# A nanobody against a lipoyl-binding domain-containing protein

## The starting design

The starting design was a 117-residue nanobody (VHH), modelled against a lipoyl-binding domain-containing protein from Rhodobacterales. All structures were predicted, and every binding outcome was computed from them rather than measured.

Target sequence: MPFRIILDGTEREIDIIRRRPHLVVAIDGREHTVQDTGTAGAGQGTLTIGDTPLPYARVETPGGVVLRSGGRTYTANLLAEGEDAAGGGASEVRAPMPGAVISVAVAAGDTVTAGTPVLTIESMKLETVLLAPRDGTIAEVLVSQGDAFEKDQVLARLEEDAGENDAQD

Starting nanobody: QVQLVESGGGLVQSGDSLRLSCTASGRILNFIVVGWYRQAPGKRRELVADIIAGRITNYADSVKGRFTISRDNTKDTVYLQMNSLKPEDTAVYYCNAFRYANLRDYWGKGTQVTVSS

Predicted structure:
């Protein structure tokens, strides 16, 4: 079942080709054979890709992971299934979990594109950037720096329409 | 702008200890990874130790058991306690931090550690 991630700001398509005898994944159509010999659930381990062992640490974040390997940090955020196909459907930026606002990057009336930073929040001692779900204009920002919020609280809204956009549906 | 300022380097003898400090101009909590690298003359910069998400620590094999990394969020400071120093530990030590919000690494200017025989 293919799925999509944002890897260091770039969308990649992932497909699990086989799970046995070893995991084979395709990343943007290119296959990789992977073995994970680390301790499950510990957040650390070693992946072997081909014959190359890569020690790693990982930390789960809202909507993704942060991976540390070889002295470099990588980020991967999972895109929800159908998100691009339906344009996300979202006119709202909602909190994925309880937290607090670190900063607000937009104001009502601002024009944004999909992926534009809207808010930076703190959750689980981590900064997380909430992104615009589609192109559009910010209708309102419902929180300010320092505000606490609960899971699923609406933090910002987009306007329905930019007259020349395909907003008829 | 983010600034990282190292201190605590110097000249010491083999077997001595030093503690390096790295103070961030903003909140150290804003960085998902903080750590220390070092670069000896003619060598590549290498990871010495890091802390991921405030809880997962890693060390280079050459320093395990001798060096300890820690952070103090109330002082916005990362420490590297270096015990049982060897001449091979001589290098410029750099503080590094990675900010998840903008996917950027930040580097300090470095502090010299020299270990004489």
């Amino acid at each position: 079942m293919p799925f999509r991630i944002i890897l260091d700001g770039t969308e990649r398509e992932i497909d699990i080709i086989r799970r046995r005898p070893h995991l084979v994944v395709a990343i943007d159509g290119r296959e990789h054979t992977v073995q994970d010999t680390g301790t499950a659930g510990a957040g650390q381990g070693t992946l072997t890709i081909g014959d190359t062992p890569l020690p790693y640490a990982r930390v789960e974040t809202p909507g993704g992971v942060v991976l540390r390997s070889g002295g470099r940090t990588y980020t991967a955020n999972l895109l929800a299934e159908g998100e691009d196909a339906a344009g996300g459907g979202a006119s709202e930026v909602r909190a994925p979990m309880p937290g607090a606002v670190i900063s607000v990057a937009v104001a009502a009336g601002d024009t944004v594109t999909a992926g534009t930073p809207v808010l930076t929040i703190e959750s689980m001692k981590l900064e997380t950037v909430l992104l615009a779900p589609r192109d559009g204009t910010i209708a309102e920002v419902l929180v300010s720096q320092g505000d606490a919020f609960e899971k699923d609280q609406v933090l910002a809204r987009l306007e329905e329409d930019a007259g020349e956009n395909d907003a008829q549906d | 702008q983010v600034q990282l300022v190292e201190s605590g380097g110097g000249l010491v003898q083999s077997g001595d200890s030093l503690r390096l400090s790295c103070t961030a101009s903003g909140r150290i909590l804003n960085f998902i990874v903080v750590g220390w690298y070092r670069q000896a003359p003619g060598k590549r910069r290498e990871l010495v130790a890091d802390i991921i998400a405030g809880r997962i620590t890693n060390y280079a094999d050459s320093v395990k058991g001798r060096f300890t990394i820690s952070r103090d969020n109330t002082k916005d400071t990362v420490y590297l306690q270096m015990n049982s120093l060897k001449p091979e530990d001589t290098a410029v030590y750099y503080c590094n931090a990675f900010r998840y919000a903008n996917l950027r690494d930040y580097w300090g200017k470095g502090t010299q550690v020299t270990v004489s025989s």

Numbering runs sequentially along each chain, with no antibody scheme applied.

The nanobody sat mainly on the target's strands. Binder V33, Y37, D50 and I52 surrounded target R68, with D50 forming a salt bridge. In CDR1, I32 rested on target V66 and L126, while in CDR3, F98 and Y100 covered target T75 and R99 paired with target E127. Each mutant was built on, and compared with, the best design so far, called the incumbent.

## The CDR1 and CDR3 loops

L29V left predicted affinity essentially unchanged. The CDR1 leucine had no consistent partner, and valine settled against target A105. That small hydrophobic contact apparently added little, and the starting design remained the incumbent.

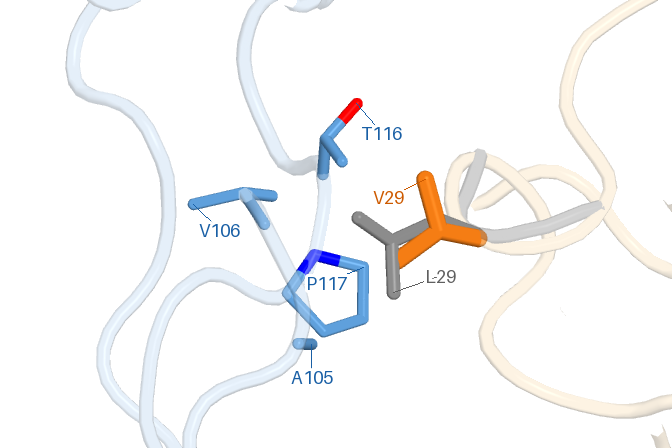
L29V near target A105, V106, T116 and P117, with the old binder overlaid on the new pose (old side chain gray, new orange, target residues blue). Throughout, dashed lines are the polar contacts of just the one model drawn; the description keeps to bonds found in a majority of the models.

L103R gave higher predicted affinity. In CDR3, leucine had lain against target D8 and T75. Arginine still leaned on T75 and also hydrogen-bonded to it and to target N77. A long hydrogen-bond donor probably suited this polar patch better than a purely hydrophobic group. The substitution was carried forward.

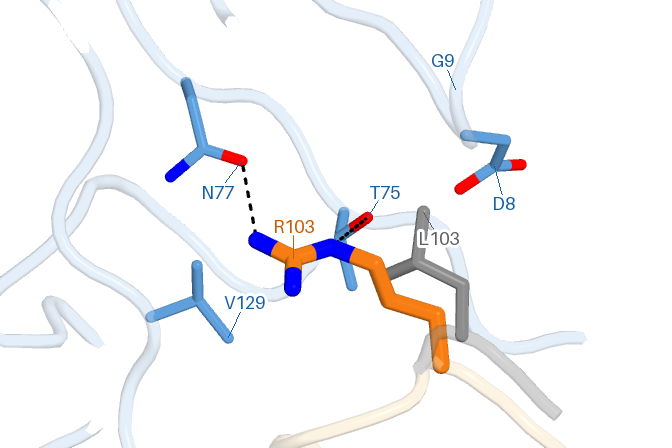
L103R beside target D8, T75 and N77.

With I32Y, predicted affinity was far lower. Isoleucine had rested on target V66, but the mutant yielded no reliable pose from which to read contacts. The ring may have been too bulky for this CDR1 site, and I32 was kept.

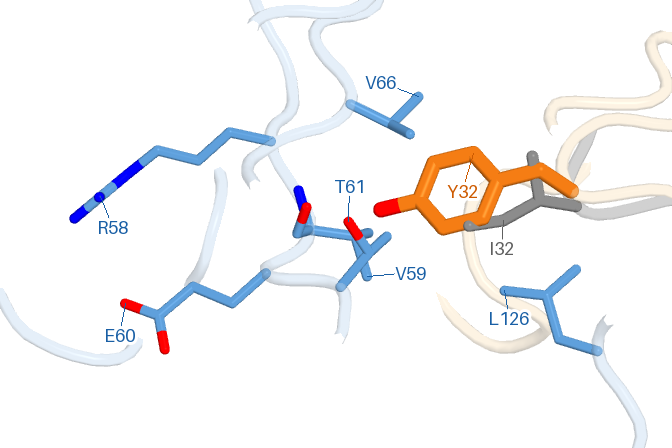
I32Y overlaid on the earlier pose, near target V59, T61 and V66.

N96D made no appreciable difference to predicted affinity. Both side chains only grazed target R68 from the base of CDR3. An acid might have complemented the arginine, but no salt bridge formed, and the incumbent stood.

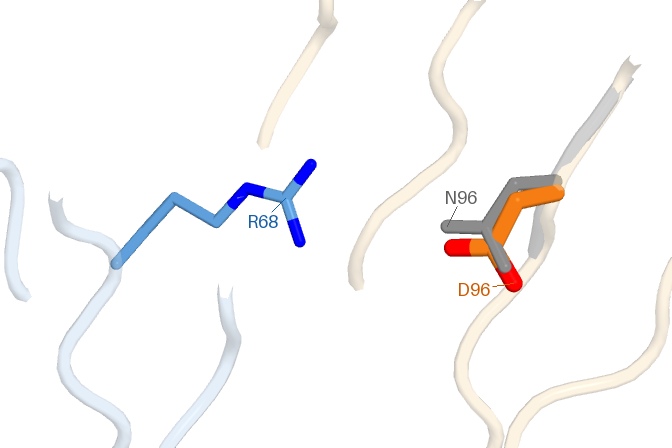
N96D near target R68, with the old binder overlaid on the new pose.

R99P lowered predicted affinity and was dropped. R99 no longer held a stable contact in the incumbent, and proline made none either. The pose moved, however: binder Y100 left target V66 and T75 for V129, and binder N58 lost its hydrogen bond to target Q44. A new salt bridge from binder R55 to target E127 evidently did not compensate. Proline restricts the backbone and may have reshaped CDR3.

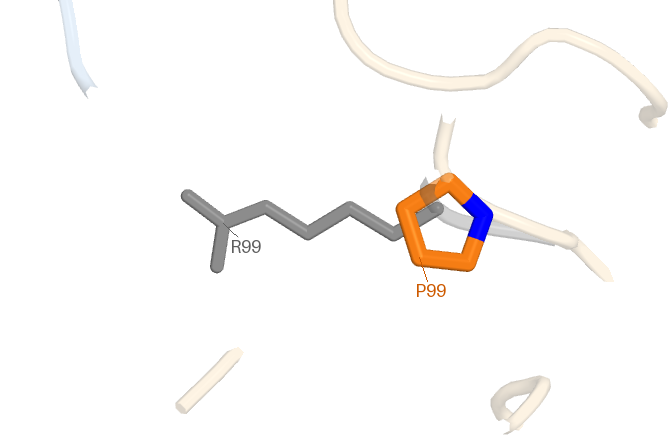
R99P with the old binder overlaid on the new pose and no target residue close enough to draw.

For L29W/A101Y, predicted affinity stayed about level. Neither original residue had a persistent contact. Tryptophan reached target E127 and V129, and tyrosine, in CDR3, met target L131, while binder R103 lost its hydrogen bond to target T75. The added aromatic surface brought no net benefit, and neither substitution was retained.

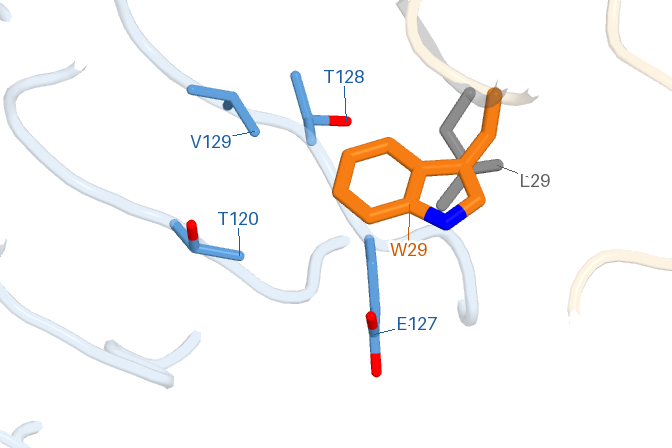
L29W from the double mutant near target E127 and V129, with the old binder overlaid on the new pose.

## CDR2 and its neighbouring loops

Predicted affinity was higher with I52F. This CDR2 isoleucine had touched target V59 and R68, whereas phenylalanine spread across A57, R58, V59, V66 and R68. The flat ring plausibly covered more of the nonpolar surface on these strands.

The pose also shifted. Binder R27 gained a salt bridge to target D110 and binder N30 a hydrogen bond to the target T111 backbone, while binder N58 and R103 lost hydrogen bonds to target Q44 and T75, respectively. The mutant became the incumbent.

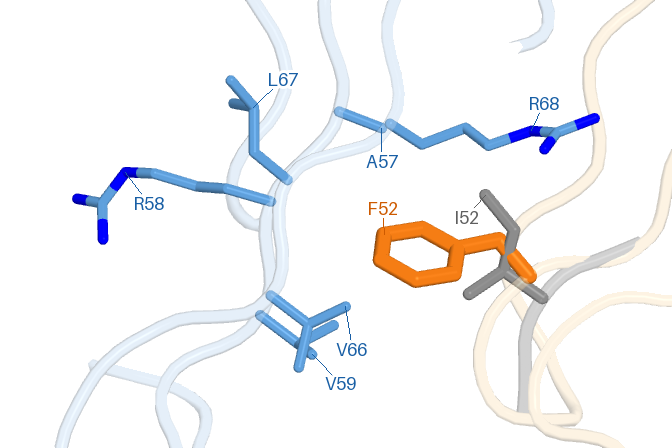
I52F among target A57, V59, V66 and R68, with the old binder overlaid on the new pose.

L29A produced no clear change in predicted affinity. Leucine had come to lie on target D110, and alanine merely brushed target T116 and P117. The new bonds from binder R27 and N30 disappeared too, suggesting that this edge of the interface contributed little. L29 stayed.

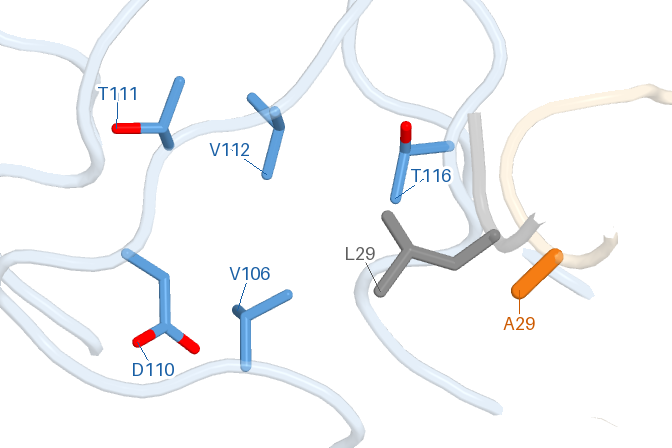
L29A near target V106, D110 and T116.

F52A sent predicted affinity far lower. The broad contact from target A57 to R68 gave way to a complex that could not be placed with confidence. A methyl group was presumably too small to cover that surface, and F52 was retained.

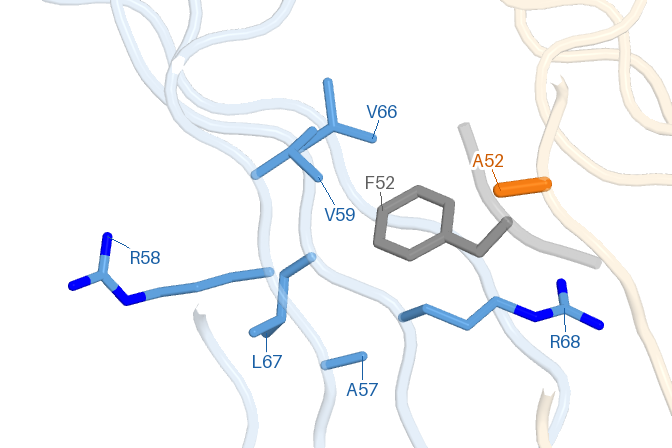
F52A overlaid on the earlier pose, among target A57, V59, V66 and R68.

I56T/A101G gave far higher predicted affinity. In CDR2, isoleucine had leaned on target Q44. Threonine instead lay against target V59 and hydrogen-bonded to target E127 through both backbone and side chain, a role suited to its small size and hydroxyl. Binder position 101 only skimmed the target loop around A114, before and after.

Elsewhere, binder I32 gained target V129 and binder Y37 settled against target R68 and G71, while CDR1 lost contacts with target D110 to V112. Threonine offered the more visible explanation, but glycine could have relaxed CDR3, and neither was tested alone. Both were carried forward.

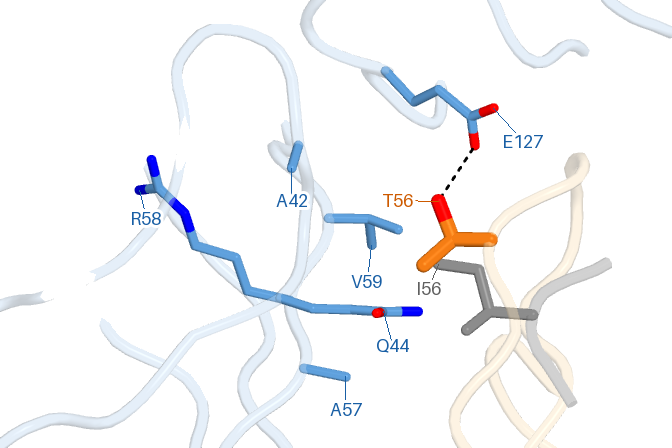
I56T from the double mutant, near target Q44, V59 and E127.

After F52I/G101R, predicted affinity was much the same. Isoleucine kept target A57 and V59 but gave up R58 and R68, and binder I32 lost target V66 and V129. Arginine reached target T113 and A114 and formed a salt bridge with target D135, while binder N30 bonded to the nearby target backbone. These gains may have offset the losses, although the pair could not be disentangled. The incumbent was unchanged.

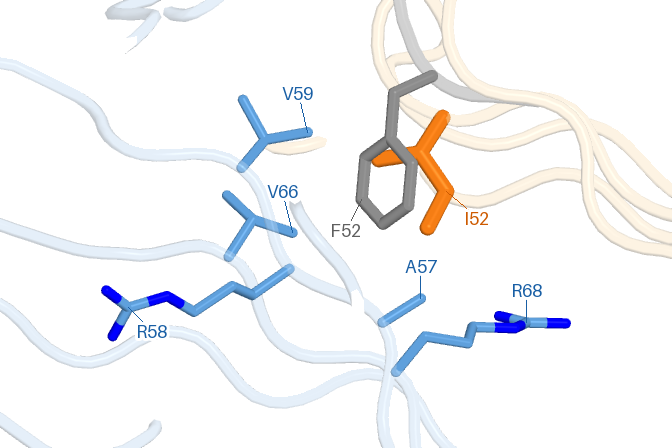
F52I from the double mutant, among target A57, V59, V66 and R68.

Predicted affinity was far lower for R55G, which was discarded. This CDR2 arginine had rested on target I102, with its backbone hydrogen-bonded to target E127. The mutant had no dependable pose. Glycine could in principle make the same backbone bond, so lost side-chain contact or a looser loop seemed the likelier cause.

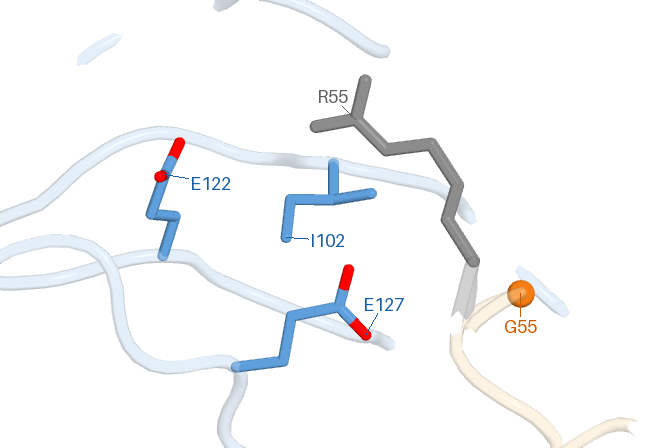
R55G overlaid on the earlier pose, near target I102, E122 and E127.

R55Y had lower predicted affinity. Tyrosine lay against target T120 and E127 and hydrogen-bonded to the latter, but the I102 contact and the backbone bond were gone. As the pose shifted, binder I32 came away from target V129. Bulk alone apparently could not replace arginine, whose flexibility and charge may have suited this acidic neighbourhood. R55 remained.

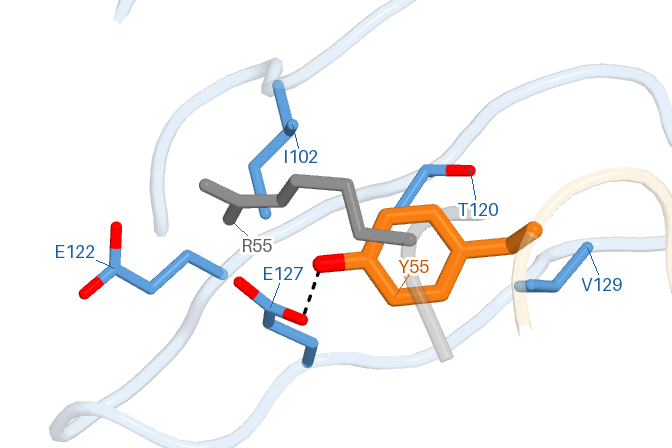
R55Y near target I102, T120 and E127.

## The face over target V66 and R68

V33L came out lower in predicted affinity. Valine had sat on target R68 from CDR1, and leucine touched both R68 and target T73. Binder D50 and F52, however, no longer lay closely against R68. The longer side chain may have crowded that cluster, so valine was kept.

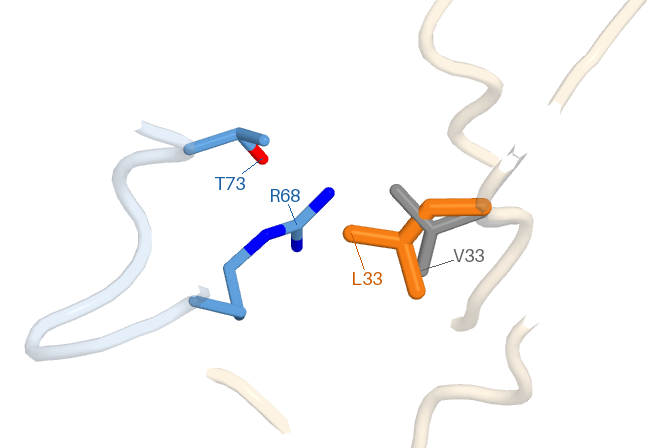
V33L beside target R68 and T73.

F52M/T56Y resulted in lower predicted affinity. Methionine covered the same target residues as phenylalanine, plus V66 and L67. Tyrosine lay over target G43, Q44, A57 and V59 but made neither of threonine's hydrogen bonds to target E127. Losing those bonds was a plausible cost, though neither substitution could be blamed alone. The pair was set aside.

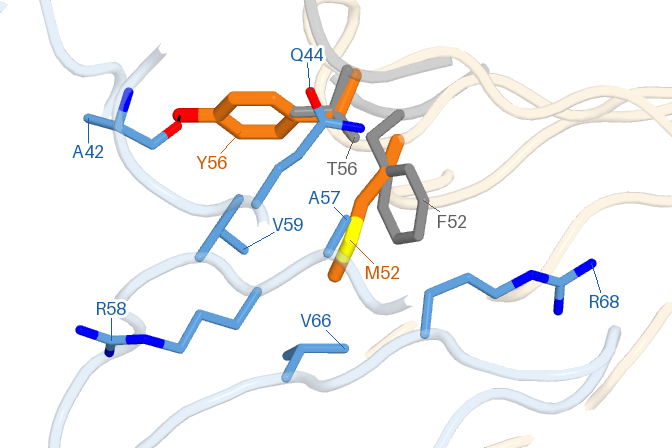
F52M/T56Y near target Q44, A57, V59 and R68, with the old binder overlaid on the new pose.

With I32F, predicted affinity fell far below the incumbent's. Isoleucine had fitted among target V66, P117 and V129. Phenylalanine gave up P117 but added V59, T61 and L131, and binder T57 lost its backbone hydrogen bond to target Q44. The contacts did not explain so large a drop. Together with I32Y, it suggested that an aromatic ring fitted poorly here, and isoleucine stayed.

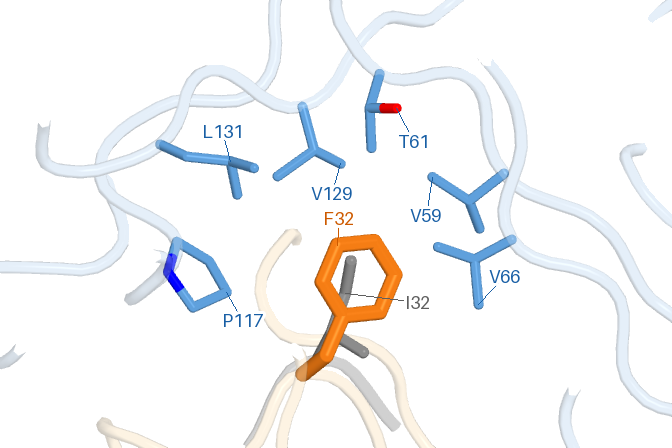
I32F among target V59, V66, P117, V129 and L131.

## The resulting complex

The best design overall carried I52F/I56T/A101G/L103R. Its interface was confidently modelled, and its predicted affinity was far higher than the starting design's.

Final nanobody: QVQLVESGGGLVQSGDSLRLSCTASGRILNFIVVGWYRQAPGKRRELVADIFAGRTTNYADSVKGRFTISRDNTKDTVYLQMNSLKPEDTAVYYCNAFRYGNRRDYWGKGTQVTVSS

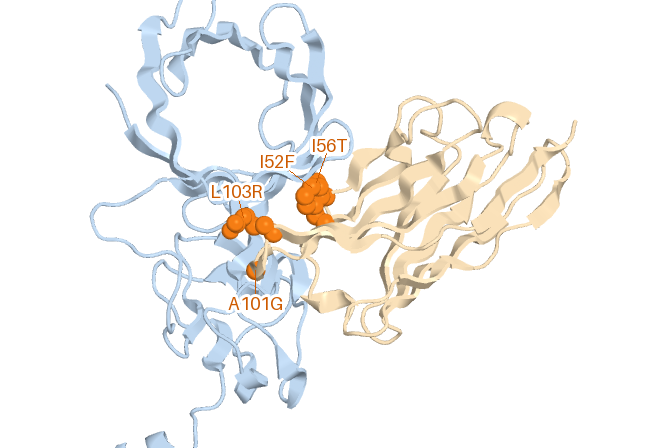
The whole final complex, with the target pale blue, the binder pale orange and side chains that differ from the start as orange spheres.

## What this target wants

The predictions favored a large hydrophobic residue at binder position 52 over target A57, V59 and R68. Phenylalanine did best among the single substitutions, and isoleucine held level when paired with G101R. Beside it they favored compact, branched side chains: I32 against target V66 and V129, and V33 against target R68. In the final model, binder Y37, D50, N96 and D105 made polar contacts with R68, while F98 and Y100 covered target T75.

Around target E127, the predictions favored arginine at binder position 55 and a small hydrogen-bonding threonine at 56, the latter introduced together with G101. Arginine was also preferred at binder position 103, near target D8 and T75, although its hydrogen bonds did not persist. Binder position 29 tolerated varied sizes.

The predictions disfavored aromatics at binder position 32, leucine at 33, alanine at 52, glycine or tyrosine at 55, proline at 99 and the F52M/T56Y pair. Touching more of the target did not by itself raise predicted affinity.